Interviewer: The most distinctive residue at this site is an arginine, set in a helix beside a few small alanines, with a phenylalanine nearby. What protein does it belong to?

Designer: A bacterial methylated-DNA--protein-cysteine methyltransferase, a DNA repair enzyme. All the structures and outcomes we discuss are computed, and none is measured.

Interviewer: The target sequence is: MPKWTCVPLGSRLVLFVEAEGEVLRRAWFAKREDDTPPGWQAEDRDDALPVLVEARRQLREYVAGRLRHFTVPFRLDGTAFQQQVWQQLTEIPCGEVRSYASVAQAIGRPKAVRAVGAANGSNPLPVFVPCHRVIGSDGSLTGFSGGLEVKRALLALEGAPVQQGLPLGEE

The starting design, an 84-residue minibinder, is: MKRLIMALALAIAEDVNSERARRLARRLVRRIRRYRRRLRRRGPEFAASVARLARFTEQIEAGQGDYDPMTDVLNDLWDLLSRQ

Predicted complex (target, then binder):
Amino acid sequence: MPKWTCVPLGSRLVLFVEAEGEVLRRAWFAKREDDTPPGWQAEDRDDALPVLVEARRQLREYVAGRLRHFTVPFRLDGTAFQQQVWQQLTEIPCGEVRSYASVAQAIGRPKAVRAVGAANGSNPLPVFVPCHRVIGSDGSLTGFSGGLEVKRALLALEGAPVQQGLPLGEE
Amino acid sequence: MKRLIMALALAIAEDVNSERARRLARRLVRRIRRYRRRLRRRGPEFAASVARLARFTEQIEAGQGDYDPMTDVLNDLWDLLSRQ
């Protein structure tokens, strides 16, 4: 039975995290702790489940700048193509970014830039699988939970170069 | 329009001849035809890409879809929709 917890990442940013057994399955951005994600039930909250305790600990360390690589186990359901993209995302180091075209090339599908964008936007476990580290000049891809403001905040926390293009969430 | 292009791109990357790819391709062609008057202002290059989309959609319907040219058409439509 899936269980969940939530962790503040900032004053107006909360990450809801869901686990099944001993692995993480989904995460969801919200503005407040009482903004439970659609379809998640309040009675399924379990702040004491060990994998969720560890996820909260690592997220707090990440926000503090002390953790740059997550080790909490996860299992994501998706197509073979989606899994290729998500696996490639986990290889982007904290503080670095890649383009959608670069990811498409890395998985051996250089023409599949739009499909990579779609797979990136459908990532069920943001932050732990770092879809925010993929950027592009081909227009915003919708479907990243939390939106462009959250993406910029995460990159700023990591010290990534997207700050060179100005933090859009500060206007 | 762009969300539908992305959904179709993902579907054909997994399996160009899947039922999902067929449905999304038909839906994209229908959507473009619904807004034909407005989209005609995009010029002859856009119109040519739409014609290619329709042709490749027929191939997908017949189970003879080809990933590379369909992906090329979707990338072209995306780029053209992103221009003014």

The first edit is W78M, in the binder's fourth helix. What does Trp78 touch, and would this be considered an affinity-maturing change?

Designer: The starting design has no reliable placement on the target, so I can't assign Trp78 a partner. And no, the edit erodes predicted affinity. Swapping the broad ring for a flexible methionine leaves the binder unplaced, so contacts can't explain the loss. The start remains the working design.

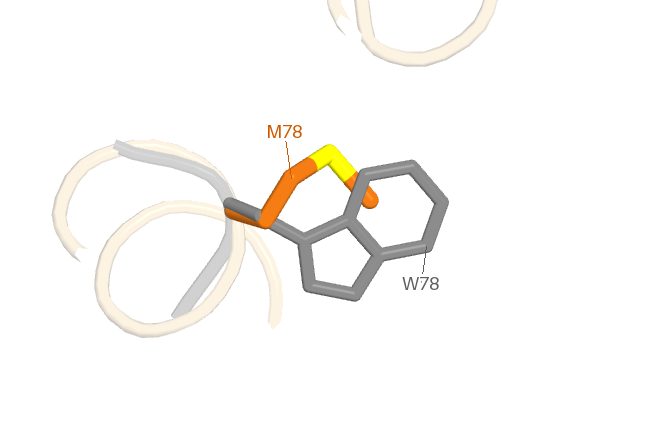
W78M, with the old binder laid onto the new pose and no target residue near enough to draw; close-ups show old side chains in gray, new ones in orange and target residues in blue. Throughout, dashed lines are the polar contacts of just the one model drawn; the text goes by what most predictions agree on, which may be fewer bonds.

Interviewer: How would you characterise L10K/D72N, in the first and fourth helices?

Designer: Neither Leu10 nor Asp72 has a dependable contact to begin with, and predicted binding is impaired. The variant still finds no settled position. It loses a hydrophobic side chain and a negative charge together, and I can't say which matters.

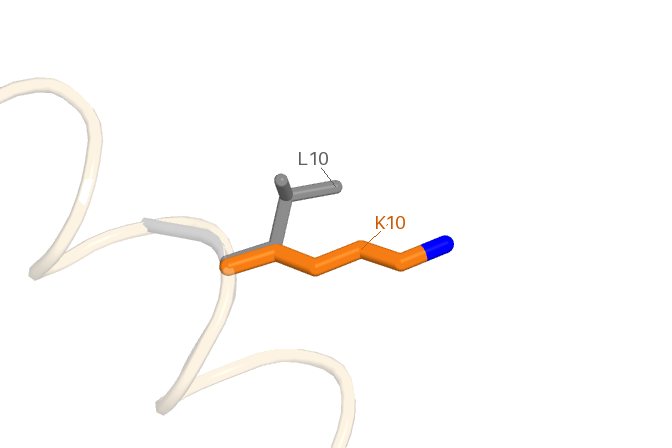
L10K, with the old binder laid onto the new pose and no target residue near enough to draw.

Interviewer: M6E/A13V changes the first helix, where Met6 and Ala13 have no assignable partners either. True or false: it changes binding very little.

Designer: False; predicted binding improves greatly, and this becomes the working design. The binder now has a defined pose. Its Glu6 forms a salt bridge with the target's Arg114 and rests against that arginine and Gly117, while its Val13 lies on the target's Phe81 and Ala115. A polar anchor and a hydrophobic contact on the same helix face plausibly fix the orientation, though their shares can't be separated here.

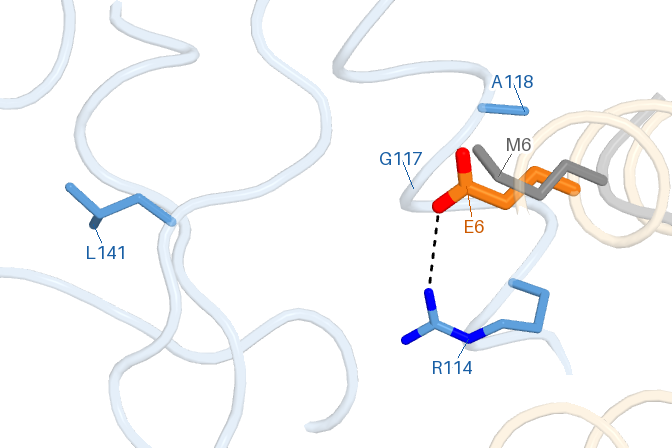
M6E, with target residues Arg114, Gly117, Ala118 and Leu141.

Interviewer: Would T71L, in the fourth helix, mature affinity?

Designer: The binder's Thr71 sits against the target's Lys111. No, the edit erodes predicted affinity, so we keep threonine. Leu71 reaches the target's Ala112 as well as Lys111, and the binder's Asp68 and Asp72 gain packing against that lysine. These added contacts don't account for the decline.

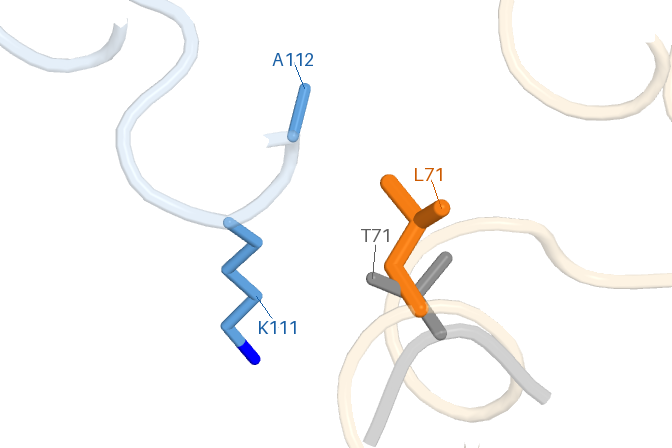
T71L, with target residues Lys111 and Ala112.

Interviewer: Characterise the outcome of A9G/T71K.

Designer: The binder's Ala9 nestles against the target's Arg114 and Ala115, and Thr71 still meets Lys111. Predicted binding is severely impaired, and the defined pose disappears. Glycine removes a contacting methyl group and tends to loosen a helix, while the new lysine would face the target's own positive charge. Either could be responsible.

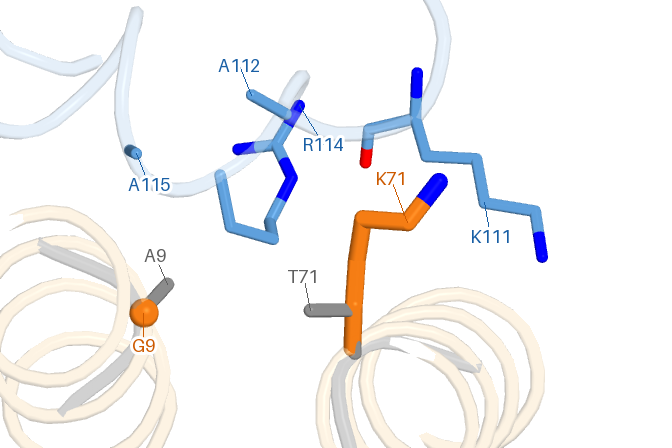
T71K and A9G, with the variant laid onto the earlier design's pose beside target residues Lys111, Ala112, Arg114 and Ala115.

Interviewer: True or false: N75Q makes very little difference to binding.

Designer: The binder's Asn75, in the fourth helix, hydrogen-bonds to the backbone of the target's Lys111. False; predicted binding deteriorates sharply, with no trustworthy pose left. Glutamine offers the same amide, one carbon farther out. A backbone partner has little freedom to adjust, so the extra length probably spoils the geometry.

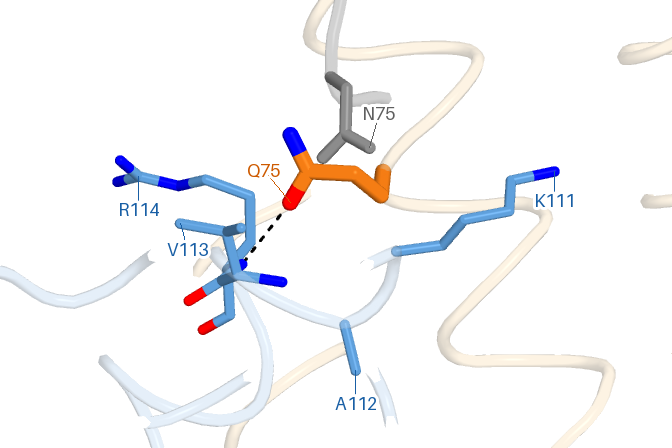
N75Q, with target residues Lys111, Ala112, Val113 and Arg114.

Interviewer: Would E6Q count as affinity-maturing?

Designer: Glu6 is the binder residue that pairs with the target's Arg114 and leans on Gly117. No, predicted affinity erodes badly. Gln6 only grazes the target's Arg114, Gly117 and Ala118. It has nearly the shape of glutamate, so the likely problem is that the salt bridge goes and no steady hydrogen bond replaces it.

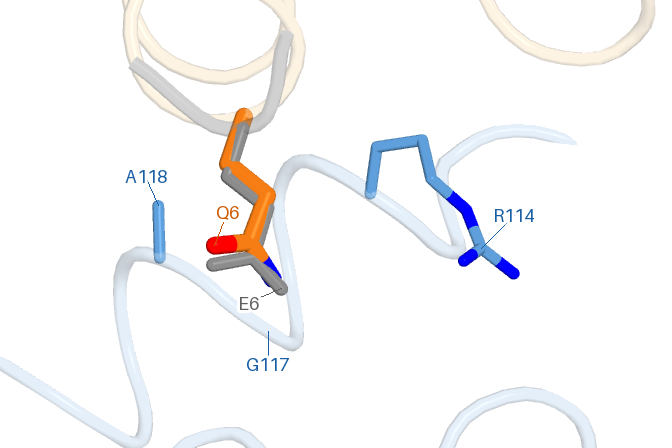
E6Q, with target residues Arg114, Gly117 and Ala118.

Interviewer: And what is the outcome of E6L/D72R?

Designer: Both old residues make salt bridges, the binder's Glu6 with the target's Arg114 and its Asp72 with Lys111. Binding is predicted to be heavily impaired, and the binder loses its placement. Leucine can't hydrogen-bond to the arginine, and Arg72 would bring like charges together. Both are plausible causes, but this variant isolates neither.

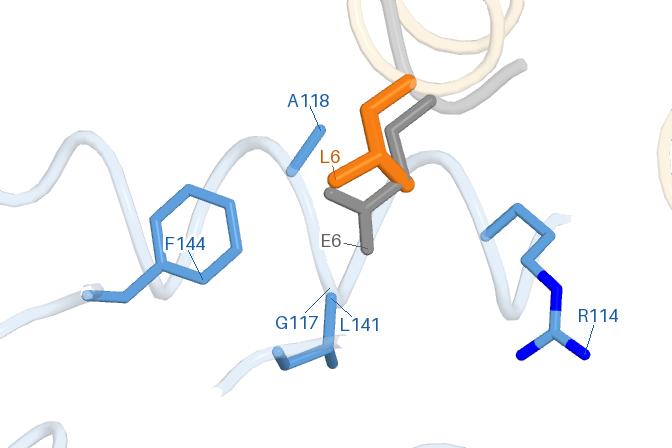
E6L, with target residues Arg114, Gly117, Ala118, Leu141 and Phe144.

Interviewer: True or false: E14N/D72E leaves binding much as it is.

Designer: The binder's Glu14, in the first helix, touches and hydrogen-bonds to the target's Thr79, while Asp72 pairs with Lys111. False; predicted binding deteriorates steeply, and no clear pose survives. Asparagine may be too short for the threonine, or glutamate may be too long for the lysine pairing despite keeping the charge.

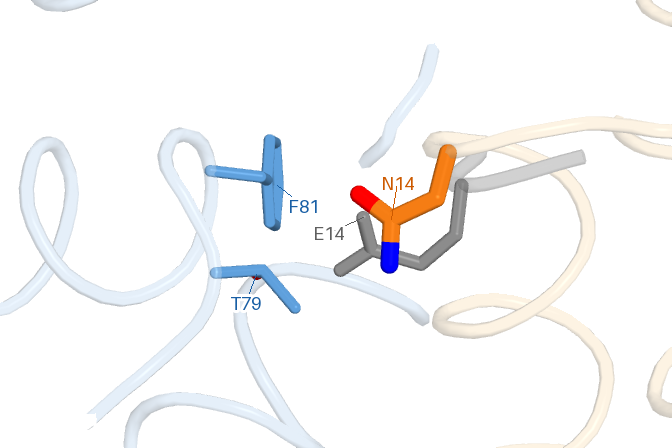
E14N, with target residues Thr79 and Phe81.

Interviewer: Would E14P, on its own, mature affinity?

Designer: It replaces that same partner of the target's Thr79. No, it erodes predicted affinity by a large margin, again without a reliable pose. Proline can't supply the side-chain hydrogen bond and also disrupts helices. Both variants at this position fit a need for glutamate's reach, though neither proves it.

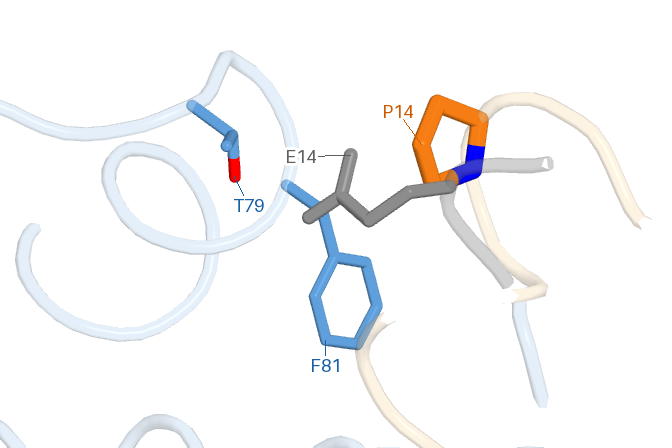
E14P, with target residues Thr79 and Phe81.

Interviewer: Characterise Y67E, in the fourth helix.

Designer: The binder's Tyr67 only brushes the target's Ala112. Predicted binding improves, and Y67E joins M6E/A13V in the working design. Glu67 forms a salt bridge with the target's Arg109, and the binder's Asp68 gains one with Lys111. An acid seems to suit this positively charged loop better than a ring that was hardly in contact.

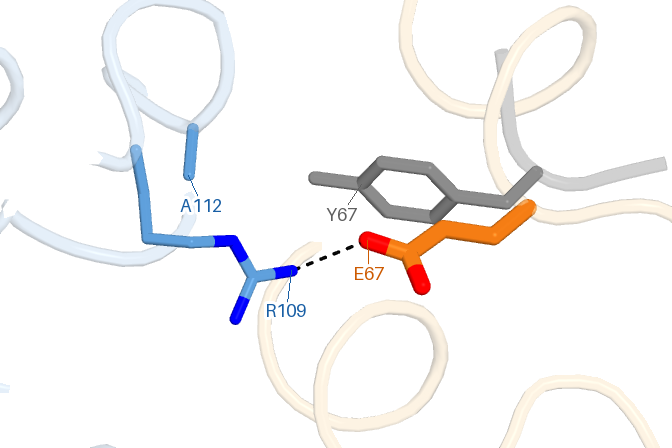
Y67E, with target residues Arg109 and Ala112.

Interviewer: Now T71L, with Glu67 in place. True or false: binding changes very little.

Designer: Thr71 lies against the target's Lys111, as before. False; this time predicted binding improves, and the edit is carried forward. Leu71 again covers the target's Lys111 and Ala112, although the binder's Asp68 loses its salt bridge to the lysine.

Interviewer: Why would the same edit go the other way?

Designer: The leucine's partners are the same, so they don't explain it. The backgrounds differ only by Y67E, a helical turn away. Perhaps Glu67 holds the helix where leucine's extra hydrophobic surface pays off, or removing the tyrosine makes room. An edit's value can depend on its neighbours.

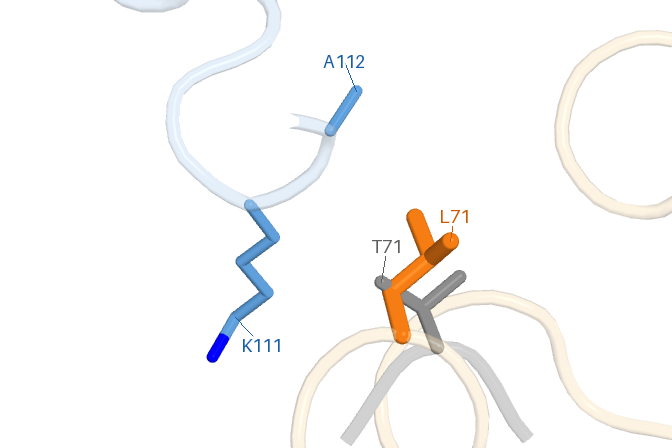
T71L, with target residues Lys111 and Ala112.

Interviewer: Would K2E, at the start of the first helix, be affinity-maturing?

Designer: The binder's Lys2 has no lasting contact with the target. No, predicted affinity erodes, and the lysine stays. Glu2 has no steady partner either, so direct contacts offer no explanation. Longer-range repulsion from the target's acidic tail is conceivable, but only a guess.

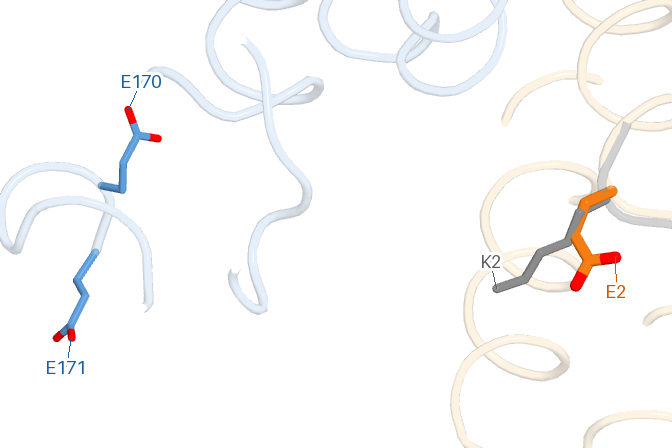
K2E, with target residues Glu170 and Glu171.

Interviewer: How would you describe the outcome of A7R/E19P?

Designer: Neither Ala7, in the binder's first helix, nor Glu19, in its second, touches the target consistently. Predicted binding is essentially unchanged, and the working design stays as it is. The arginine and proline make no regular contacts either, which is probably why such different chemistry is tolerated.

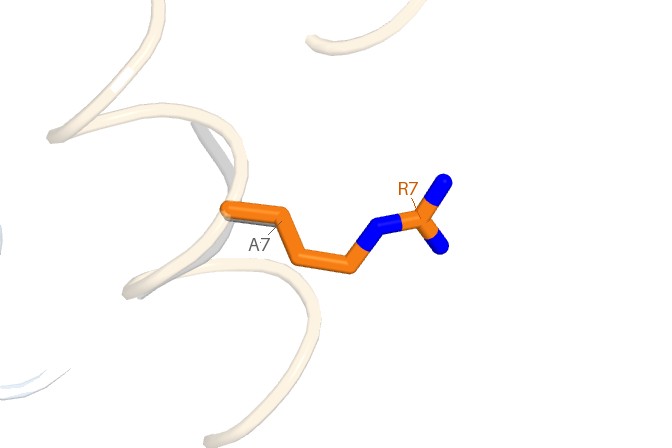
A7R, with no target residue near enough to draw.

Interviewer: True or false: E6N/F46A/G63A changes binding very little.

Designer: In the working design, Glu6 bridges to the target's Arg114 and rests on Ala118. Phe46 and Gly63, in the binder's third helix, have no steady target contacts. False; predicted binding improves, and all three edits are kept. Asn6 hydrogen-bonds to Arg114 and still meets Ala118, while the new alanines stay out of the interface. The binder's Leu10 gains contact with the target's Ala115, and its Asn75 gains a hydrogen bond to the backbone of Arg114.

Interviewer: How does that square with E6Q?

Designer: The charge is evidently dispensable in this background. The shorter asparagine may place its amide where it can bond to the arginine, as glutamine did not. But the other edits could be adjusting the binder's fold, since alanine favors a helix more than glycine does, so E6N can't take the credit alone.

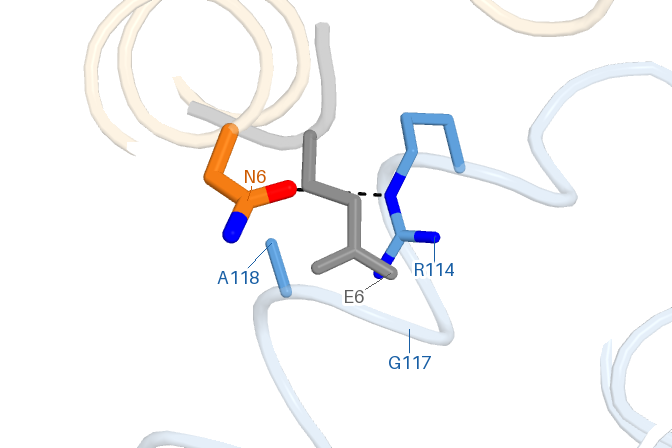
E6N, with target residues Arg114, Gly117 and Ala118.

Interviewer: Which design is best overall?

Designer: That last variant, which is M6N/A13V/F46A/G63A/Y67E/T71L relative to the start. Its predicted binding is far better, and its interface is modelled with confidence.

Its sequence is: MKRLINALALAIVEDVNSERARRLARRLVRRIRRYRRRLRRRGPEAAASVARLARFTEQIEAAQGDEDPMLDVLNDLWDLLSRQ

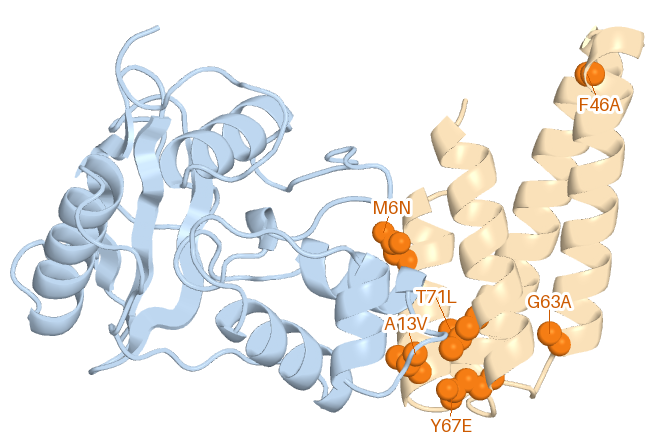
The final complex, with the target in pale blue, the binder in pale orange and the side chains that differ from the start as orange spheres.

Interviewer: So what does this target want from a binder?

Designer: The predictions favor two helices sharing the work. On the binder's first helix, position 6 needs a polar group that engages the target's Arg114: glutamate, or asparagine in the final background. Ile5 and the small Ala9 flank that arginine, as does Trp78 from the fourth helix. Hydrophobic Leu10 and Val13 cover the target's Phe81 and Ala115, with Leu10 extending to Ala118 and Ala119. Glu14 hydrogen-bonds to the target's Thr79 and the backbone of Phe81.

On the binder's fourth helix, they favor acids facing the basic loop, Glu67 for the target's Arg109 and Asp72 for Lys111. Leucine suits position 71 once Glu67 is present, and the short amide of Asn75 fits the target's backbone at Lys111 and Arg114.

They argue against glutamine at binder positions 6 or 75, proline at 14 and glutamate at 2. More tentatively, since those edits came in pairs, avoid glycine at 9, leucine at 6 and positive charges facing the target's Lys111.